The target was a DUF4156 domain-containing protein from Ignatzschineria.

Target sequence: MTKRLLFLSALASVVIMGCATQEAEWRVGHASRSEAIVEIYAEGVEGFKKIVTAPDTEADEEANKICQGWGMKGARLIDQRVDKSTKKENAPLVTVDYVKKYQCLE

Starting nanobody, numbered sequentially along the chain: QVQLVESGGGLVQAGGSLRLSCAASGSDISDNLVGWYRQAPGKQRELVAAILASGITFYADSVKGRFTLSRDNAKNTVYLQMNSLKPEDTAVYYCNVEADTPYWGQGTQVTVSS

Co-folded model of the target and the binder:
């Protein structure tokens, strides 16, 4: 079964489920067919523990699916940034978004 | 303008369980970052667990695998399930909601005896 096959995981019974690292999942953010732009992001919390995102290939795949669903050929990564929710020094937690910006290919 | 009331603390034997609640009023907190912190006597306040609006959770190494954070948006409440409690978990536990400004509850005491 291909990548990530994963079983559909519901499989807590997956014998090899490693618990060593918790990953932040990629999610769809801004998506605009008229601009041919898709942003894919992952959420984290700065100042607590280093966050590990899911593999970049999963973000690429999600962007490709969106562009192809709009009738375009796929997606090309054109920018990456980290957006912070606040710069306040006395905030106990700061949320961050790890953002990947894609251009759909005609 | 957000009021937070923590509850569920108390005295429990080592190995036992407690469920803390952080009930919010005055504003809906379903889209807010919520954190549970604890402070033992003579120690700095430390983050124990956090839940994002998306439902993603983060835990301190010292509690990972024993504590579970969850959110019930219908009740405007966040829960901290604490299992396999140890004496070193003894502290005052505080709920924090990050909105336009951070809001804190008054805390609930957890005491774990051996």
């Amino acid at each position: 079964m291909t990548k990530r096959l994963l079983f559909l995981s519901a499989l807590a019974s997956v014998v090899i489920m490693g618990c060593a690292t918790q990953e932040a999942e990629w999610r769809v953010g801004h998506a605009s067919r008229s601009e041919a732009i898709v942003e894919i992001y992952a959420e984290g919390v700065e100042g607590f523990k280093k966050i590990v995102t899911a593999p970049d290939t999963e973000a690429d795949e999600e962007a490709n699916k969106i562009c192809q669903g709009w009738g375009m050929k796929g997606a090309r990564l054109i920018d990456q940034r980290v957006d912070k929710s606040t710069k306040k020094e006395n905030a106990p937690l700061v949320t961050v978004d790890y953002v990947k910006k894609y251009q759909c290919l005609e | 303008q957000v009021q937070l009331v923590e509850s569920g603390g108390g005295l429990v034997q080592a190995g036992g369980s407690l469920r803390l609640s952080c009930a919010a009023s005055g504003s809906d907190i379903s889209d807010n970052l919520v954190g549970w912190y604890r402070q033992a006597p003579g120690k700095q306040r430390e983050l124990v667990a956090a839940i994002l609006a998306s439902g993603i959770t983060f835990y301190a190494d010292s509690v990972k695998g024993r504590f579970t954070l969850s959110r019930d948006n219908a009740k405007n409440t966040v829960y901290l399930q604490m299992n396999s409690l140890k004496p070193e978990d003894t502290a005052v536990y505080y709920c924090n909601v990050e909105a336009d400004t951070p809001y804190w509850g008054q805390g609930t005491q957890v005491t774990v005896s051996s």

Every structure and every effect on binding described here came from computation, not from experiment.

## Variant 1: Leu33Ile, Phe58Trp and Glu98Ile

The first variant changed a residue in each of the binder's three CDRs. Leu33 had packed against the target's Leu93 and Thr95, Phe58 against its Gly44, Val45, Phe48 and Ile51, and Glu98 against its Pro92. The binder's predicted hold on the target was weaker, and the starting design was kept. No reliable model of the complex emerged, so the loss could not be traced to any one substitution.

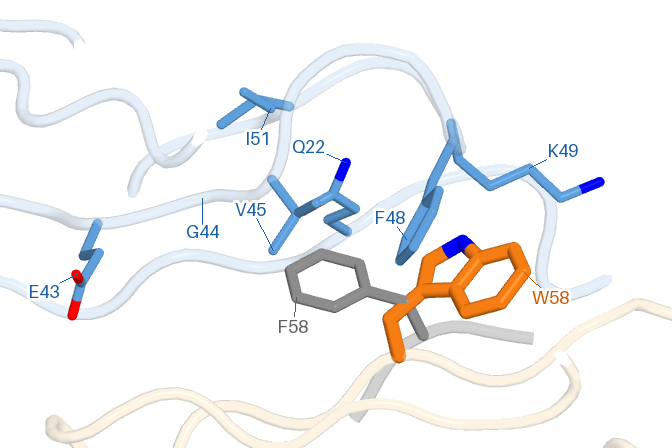
Phe58Trp is shown with target Gly44, Val45, Phe48 and Ile51, with the old side chain in gray, the new one in orange and the target's residues in blue. The close-ups each come from a single predicted structure, whose polar contacts are dashed; the text follows the consensus of the predictions, so the two can differ.

## Variant 2: Ala50Thr and Ser54Asp

In the binder's CDR2, Ala50 had only grazed target Leu93, while Ser54 had formed a hydrogen bond with target Glu43. Here the two substitutions lowered predicted binding, and neither was retained. The binding geometry was uncertain, but aspartate would have replaced a hydrogen-bond donor with a negative charge beside a glutamate. The larger threonine may also have contributed.

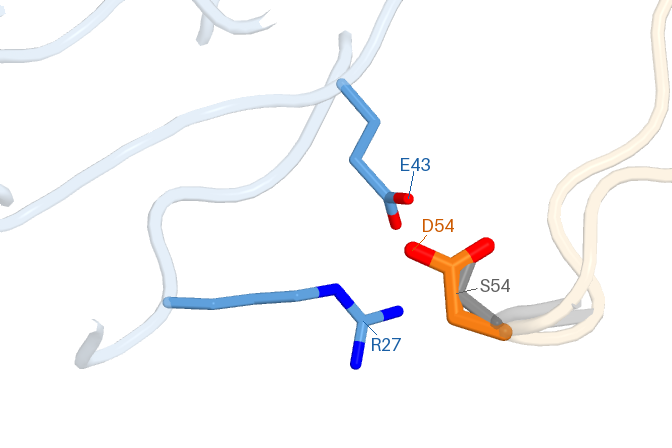
Ser54Asp is shown with target Arg27 and Glu43, with the variant laid onto the earlier design's pose.

## Variant 3: Leu52Gln and Asp100Trp

The binder's Leu52 had rested against target Glu43, and Asp100 in CDR3 had made marginal contact with target Lys88. For this variant, predicted affinity fell relative to the starting design. With no dependable placement of the binder, the effects of the polar glutamine and the bulky tryptophan could not be separated.

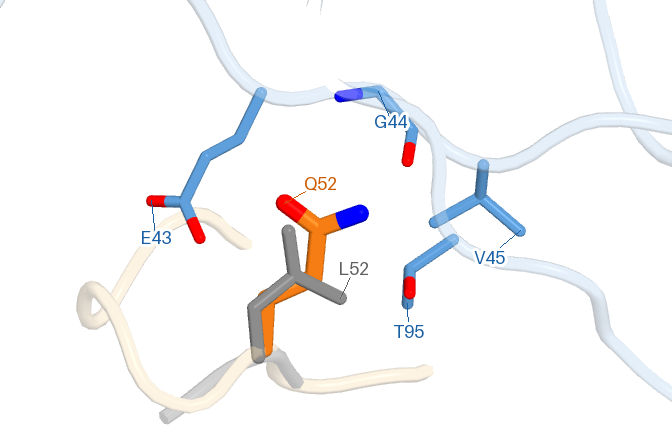
Leu52Gln is shown with target Glu43, Gly44, Val45 and Thr95, with the variant laid onto the earlier design's pose.

## Variant 4: Glu98Thr

Threonine replaced the binder's Glu98, which had packed against Pro92 in a target loop. Glu98Thr appeared largely inconsequential for predicted binding and was not adopted. The result suggested that the glutamate's charge added little in this design, although the variant's contacts could not be established.

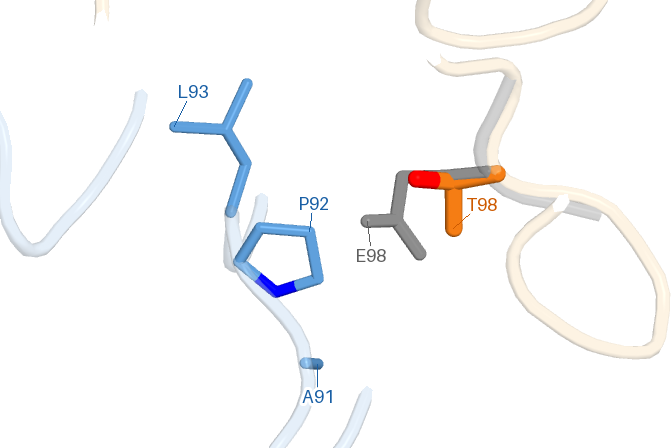
Glu98Thr is shown with target Ala91, Pro92 and Leu93, with the variant laid onto the earlier design's pose.

## Variant 5: Phe58Ser

The ring of the binder's Phe58 had lain across target Gly44, Val45, Phe48 and Ile51. After Phe58Ser, the expected affinity was lower, and the starting design remained the best so far. The modelled complex was unreliable, but serine was probably too short to cover this mostly nonpolar patch.

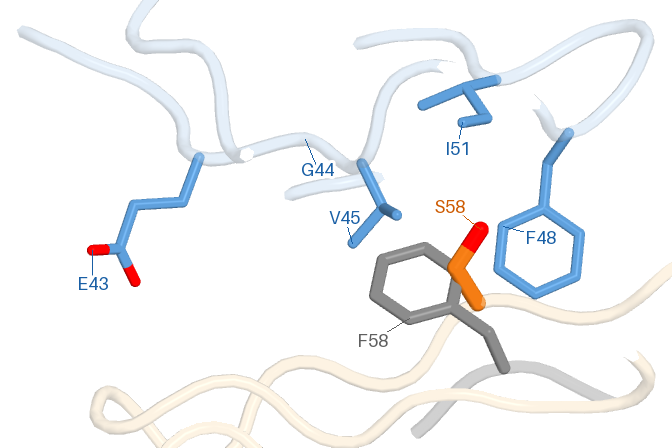
Phe58Ser is shown with target Glu43, Gly44, Val45, Phe48 and Ile51.

## Variant 6: Leu52Arg

Arginine replaced the binder's Leu52, which had packed only against target Glu43. In the Leu52Arg variant, the predicted hold on the target was much stronger, and this became the best design so far.

Arg52 packed against target Glu43, Val45 and Thr95, formed salt bridges with Glu43 and Asp97, and donated hydrogen bonds to the backbone of Gly44 and Val96. All of these residues lay in strands of the target. The gain probably arose because arginine met several needs at once: its long stem supplied packing, while its positively charged guanidinium group complemented both the acidic side chains and the backbone carbonyls. Leucine could supply only packing.

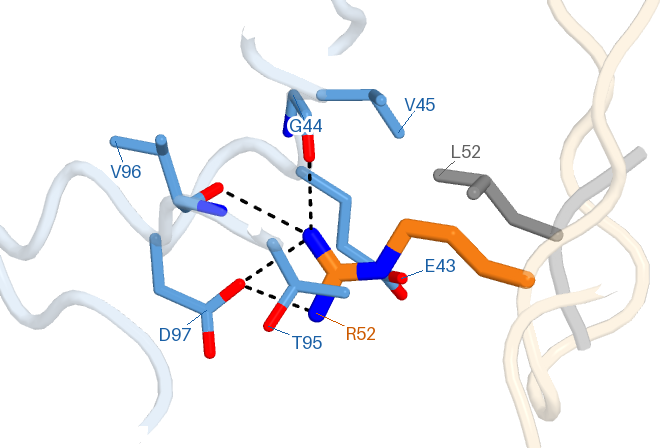
Leu52Arg is shown with target Glu43, Gly44, Val45, Thr95, Val96 and Asp97.

## Variant 7: Arg52Glu and Tyr59Arg

The binder's Arg52 had bridged target Glu43 and Asp97, whereas Tyr59 had only brushed target Gln22 and Phe48. Here the substitutions sharply lowered predicted binding, and both were discarded. No credible complex was obtained. Placing a negative charge between two acidic residues was a likely cause, although Tyr59Arg may have had its own cost.

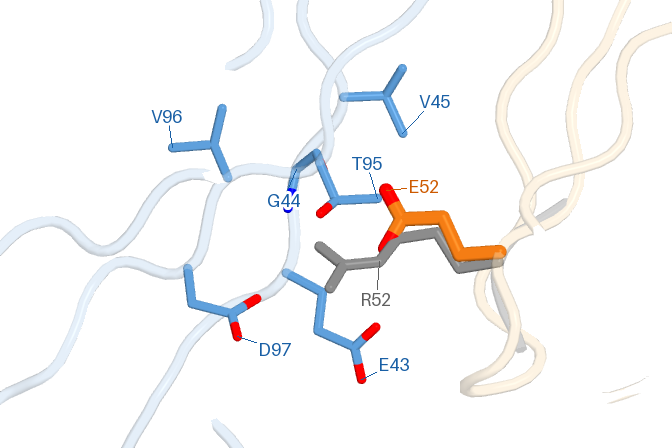
Arg52Glu is shown with target Glu43, Gly44, Val45, Thr95, Val96 and Asp97, with the variant laid onto the earlier design's pose.

## Variant 8: Leu33Pro, Arg52Leu and Ala99Asp

In the binder, Leu33 had packed against target Leu93 and Thr95, Arg52 had held the acidic site, and Ala99 had lightly touched target Lys88. For this variant, computed affinity fell far below that of the best design so far.

Pro33 kept the same packing partners and Asp99 remained at the margin, but Leu52 contacted only target Glu43. The binder's Tyr37 and Glu98 gained hydrogen bonds to the backbone of target Pro92 and Leu93, respectively, while Thr57 lost its backbone hydrogen bond to target Gln22. The missing arginine network probably accounted for much of the decline.

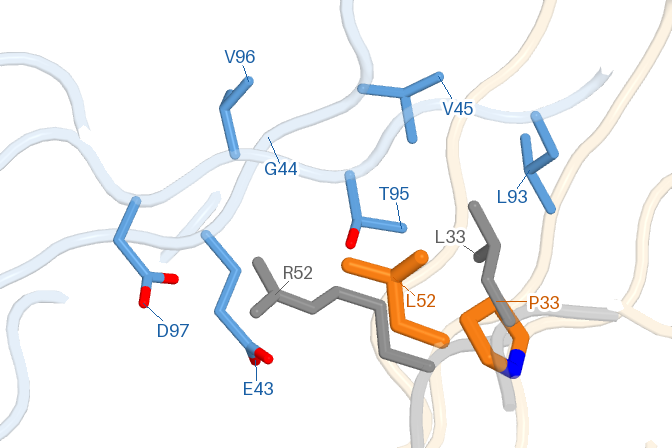
Arg52Leu and Leu33Pro are shown with target Glu43, Val45, Leu93, Thr95 and Asp97.

## Variant 9: Phe58Gln

In the Leu52Arg design, the binder's Phe58 had touched target Gln22, Glu43, Gly44, Val45, Phe48 and Ile51. Phe58Gln appeared detrimental to predicted binding and was not kept.

Gln58 still packed against target Gly44, Val45 and Phe48, and it added a hydrogen bond to the Val45 backbone, but it did not reach Gln22, Glu43 or Ile51. The neighboring binder residues Ile56 and Thr57 also lost contact with target Arg27 and Gln22, respectively. In this setting, the new hydrogen bond seemingly did not repay the lost packing.

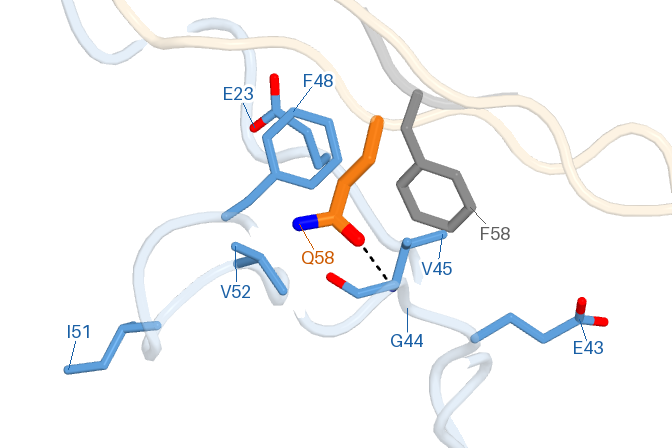
Phe58Gln is shown with target Glu43, Gly44, Val45, Phe48 and Ile51.

## Variant 10: Ala50Phe

Phenylalanine replaced the binder's Ala50, whose methyl group had rested against target Phe48. After Ala50Phe, the predicted affinity was lower, so alanine stayed.

The new ring reached target Val45, Phe48 and Leu93. However, the binder's Phe58 lost contact with target Ile51, and Thr57 lost its hydrogen bond to target Gln22. A large side chain may have gained its own contacts by disturbing the fit of the residues around it.

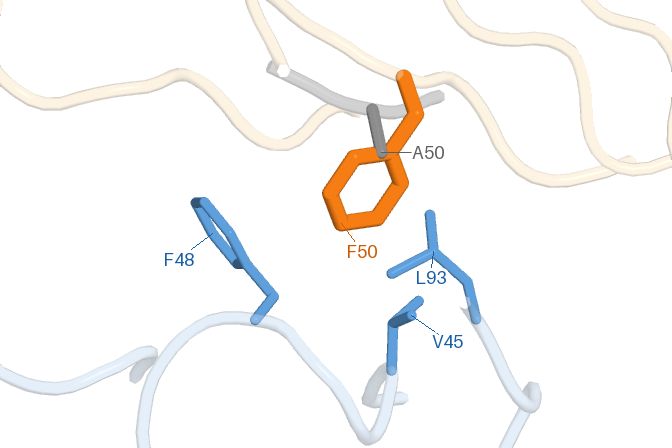
Ala50Phe is shown with target Val45, Phe48 and Leu93.

## Variant 11: Ala50Tyr

The same binder alanine, beside target Phe48, was changed to tyrosine. In the Ala50Tyr variant, the predicted hold on the target was much weaker, and the Leu52Arg design remained the best so far. The binder could not be placed with confidence. Tyrosine presumably crowded the site as phenylalanine had, while also bringing a hydroxyl group into nonpolar surroundings.

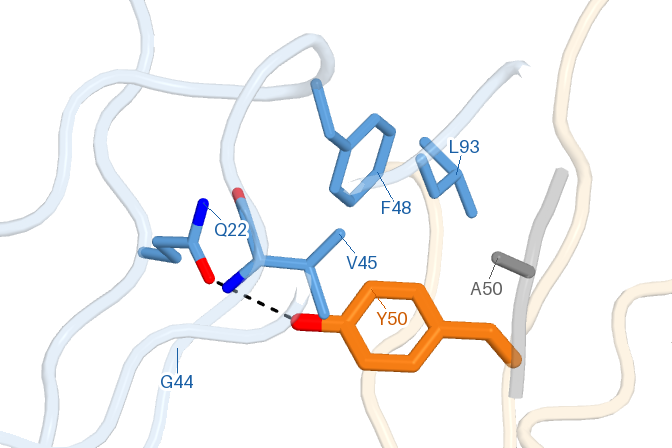
Ala50Tyr is shown with target Gly44, Val45, Phe48 and Leu93.

## Variant 12: Arg52Leu, Ala53Ser and Ile56Val

All three substitutions lay in the binder's CDR2. Arg52 had paired with target Glu43 and Asp97, Ala53 had made no consistent contact, and Ile56 had packed against target Arg27 and Glu43. Here the combination lowered predicted binding and was set aside.

Leu52 retained only packing against target Glu43, the shorter Val56 scarcely reached that residue, and Ser53 found no steady partner. The loss of salt bridges and backbone hydrogen bonds was the likeliest explanation, perhaps compounded by thinner packing at position 56.

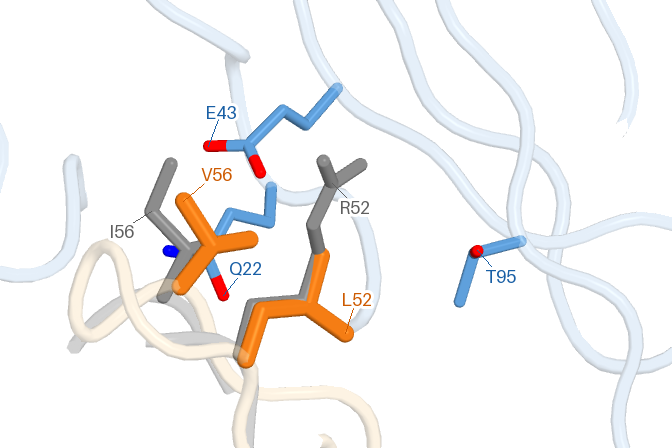
Arg52Leu and Ile56Val are shown with target Gln22, Glu43 and Thr95, with the old binder laid onto the new pose.

## Variant 13: Arg52Tyr, Thr57Asn and Ala99Pro

The binder's Arg52 had occupied the acidic site, Thr57 had made a backbone hydrogen bond with target Gln22, and Ala99 had grazed target Lys88. For this variant, predicted affinity fell steeply relative to the best design so far. Its contacts were unresolved. Tyrosine could not have reproduced arginine's salt bridges, and proline may also have constrained CDR3.

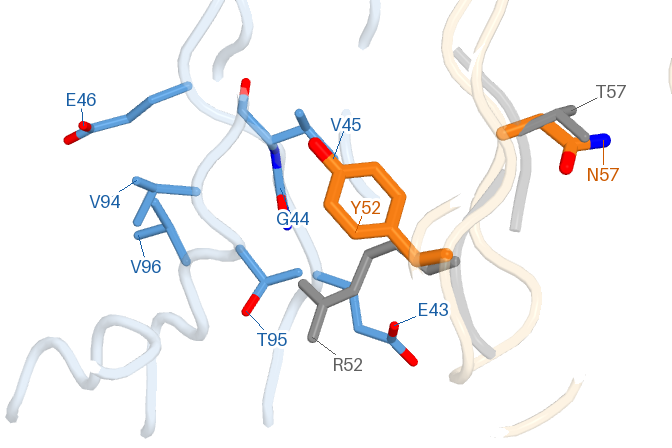
Arg52Tyr and Thr57Asn are shown with target Glu43, Gly44, Val45, Thr95 and Val96, with the variant laid onto the earlier design's pose.

## Variant 14: Ser54Asn and Phe58Thr

The binder's Ser54 had formed a hydrogen bond with target Glu43, and Phe58 had covered the patch around target Val45, Phe48 and Ile51. The pair appeared highly detrimental to predicted binding and was dropped. No trustworthy model was available, but threonine, like serine, may have been too short at position 58. The effect of Ser54Asn was not isolated.

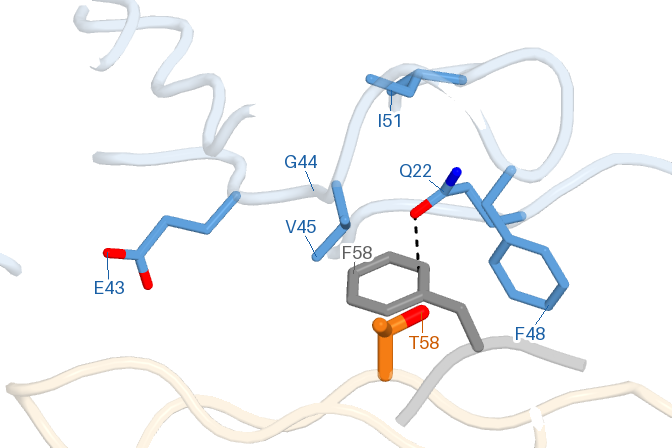
Phe58Thr is shown with target Glu43, Gly44, Val45, Phe48 and Ile51.

## Variant 15: Leu33Glu, Arg52Tyr and Ile56Asn

In the binder, Leu33 had packed against target Leu93 and Thr95, Arg52 had bridged target Glu43 and Asp97, and Ile56 had packed against target Arg27 and Glu43. After these substitutions, the expected affinity was much lower, and the Leu52Arg design again stood. The complex was poorly defined. Removing the positive charge and making two nonpolar contact residues polar could each have contributed.

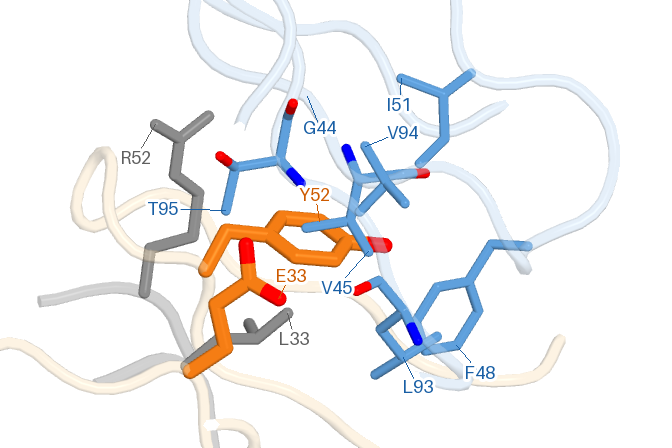
Arg52Tyr and Leu33Glu are shown with target Gly44, Val45, Leu93, Val94 and Thr95, with the variant laid onto the earlier design's pose.

## Variant 16: Asn96Thr and Ala99Asn

Both positions lay in the binder's CDR3, where Asn96 had only skimmed target Pro92 and Ala99 had skimmed target Lys88. In this variant, the predicted hold on the target was stronger, and both substitutions joined Leu52Arg in the best design so far.

Thr96 packed against target Leu93, whereas Asn99 made no lasting contact. Elsewhere, the binder's Leu33 gained packing against target Val94, Ala50 reached target Val45, and Tyr37 formed a hydrogen bond to the backbone of target Pro92. Ile56 and Glu98 lost contact with target Arg27 and Ala91, respectively. Threonine's methyl group may have helped seat the binder against this nonpolar loop, although neither substitution was tested alone.

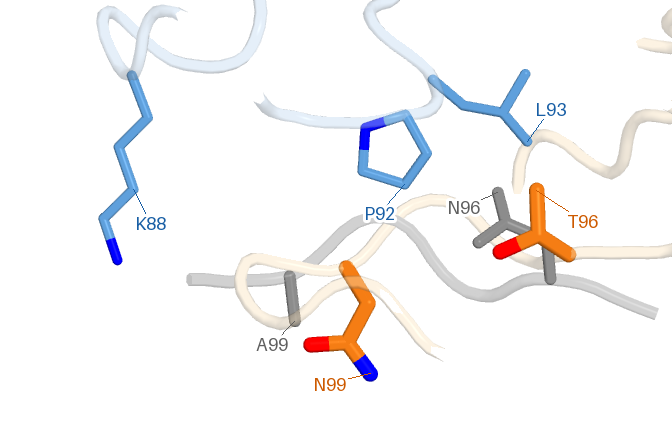
Asn96Thr and Ala99Asn are shown with target Lys88, Pro92 and Leu93.

## Variant 17: Ala50Lys and Thr57Ser

The binder's Ala50 now packed against target Val45 and Phe48, while Thr57 no longer had a steady partner. Here the two substitutions greatly lowered predicted binding, and neither was carried forward. The binding geometry was uncertain, but a long, charged lysine seemed ill suited to this close, nonpolar contact. That reading agreed with the losses in every other variant that enlarged position 50.

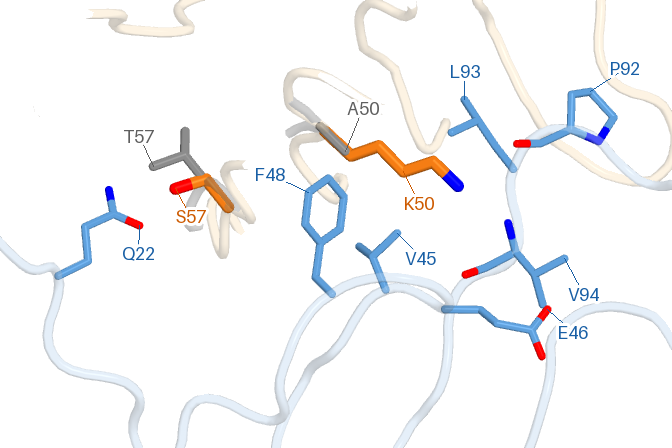
Ala50Lys and Thr57Ser are shown with target Gln22, Val45, Phe48 and Leu93, with the variant laid onto the earlier design's pose.

## Variant 18: Thr57Ala, Phe58Gln and Glu98Met

The binder's Thr57 had lacked a consistent contact, Phe58 had packed against target Glu43, Gly44, Val45, Phe48 and Ile51, and Glu98 had formed hydrogen bonds with target Ser85 and Thr95. For this variant, predicted affinity rose relative to the best design so far, and all three substitutions were retained.

Gln58 formed hydrogen bonds to the backbone of target Val45 and Lys49 while packing against Phe48 and Ile51. Met98 packed against target Pro92 and Leu93, and Ala57 made no steady contact. The binder's Asp61 also gained packing against target Lys49, while Leu47 lost contact with target Leu93.

Phe58Gln alone had lowered predicted binding in an earlier design, where it reached neither Lys49 nor Ile51. The glutamine may have fitted better in its new surroundings, or the flexible, nonpolar methionine may have outweighed a continuing cost. No single substitution could be credited.

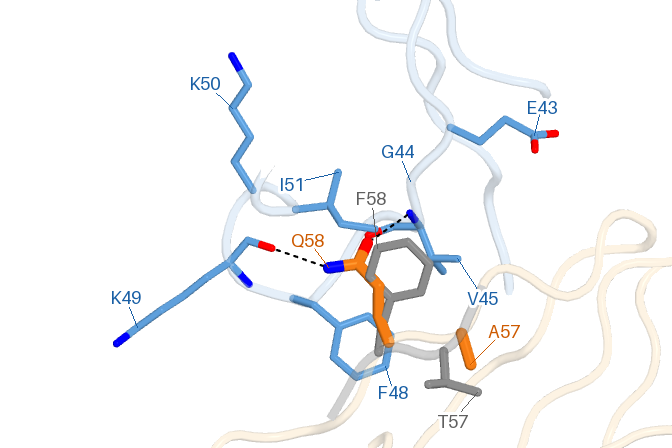
Phe58Gln and Thr57Ala are shown with target Val45, Phe48, Lys49 and Ile51.

## Variant 19: Arg52Glu

Glutamate replaced the binder's Arg52, which had maintained its salt bridges to target Glu43 and Asp97 and its hydrogen bonds to the backbone of target Gly44 and Val96. Arg52Glu appeared severely detrimental to predicted binding, so arginine stayed.

Glu52 packed against target Val45 but placed its negative charge close to target Glu43. The binder's Ser54 and Ile56 both lost contact with Glu43, and Gln58 touched target Gln22 but lost its hydrogen bond to the Val45 backbone. Charge repulsion, together with the loss of arginine's bonds, probably unsettled much of CDR2.

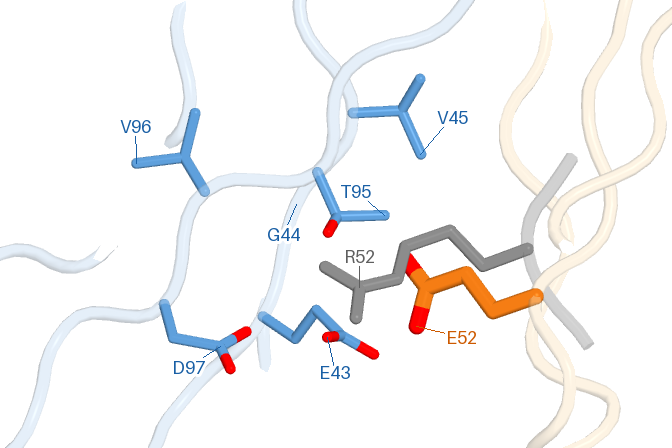
Arg52Glu is shown with target Glu43, Gly44, Val45, Thr95, Val96 and Asp97.

## The final design and what the predictions favored

The best design overall was variant 18, which carried Leu52Arg, Thr57Ala, Phe58Gln, Asn96Thr, Glu98Met and Ala99Asn. Its interface was modelled with confidence, and its predicted binding was far stronger than that of the starting nanobody.

Final sequence: QVQLVESGGGLVQAGGSLRLSCAASGSDISDNLVGWYRQAPGKQRELVAAIRASGIAQYADSVKGRFTLSRDNAKNTVYLQMNSLKPEDTAVYYCTVMNDTPYWGQGTQVTVSS

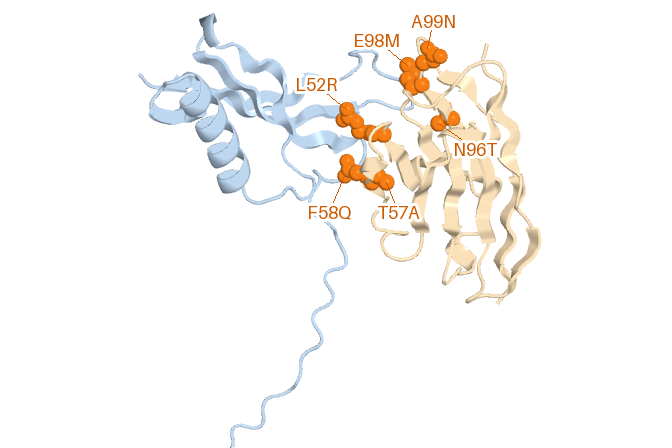
The whole final complex is shown with the target in pale blue, the binder in pale orange and the side chains that differ from the start as orange spheres.

Above all, the predictions favored arginine at binder position 52, where it could pair with target Glu43 and Asp97 and bond to the adjacent backbone. Ser54 and Ile56 supported this site through a hydrogen bond and packing against Glu43.

Around target Val45, Phe48 and Ile51, the predictions favored a small alanine at binder position 50 and a side chain with reach at position 58. Phenylalanine served there, as did glutamine in the final combination, where it also bonded to the target backbone. The binder's framework added Leu47 against target Phe48 and a salt bridge from Asp61 to target Lys49.

The target segment from Pro92 to Thr95 was best matched by largely nonpolar surfaces, supplied by the binder's Leu33, Thr96, Met98, Pro102 and Trp104, with Tyr37 adding packing and a hydrogen bond to the Pro92 backbone. Support for these positions came from modelled contacts and combined substitutions, and was therefore less direct.

The predictions argued against replacing the binder's Arg52, placing negative charge beside target Glu43, enlarging binder position 50, or shortening position 58 to serine or threonine.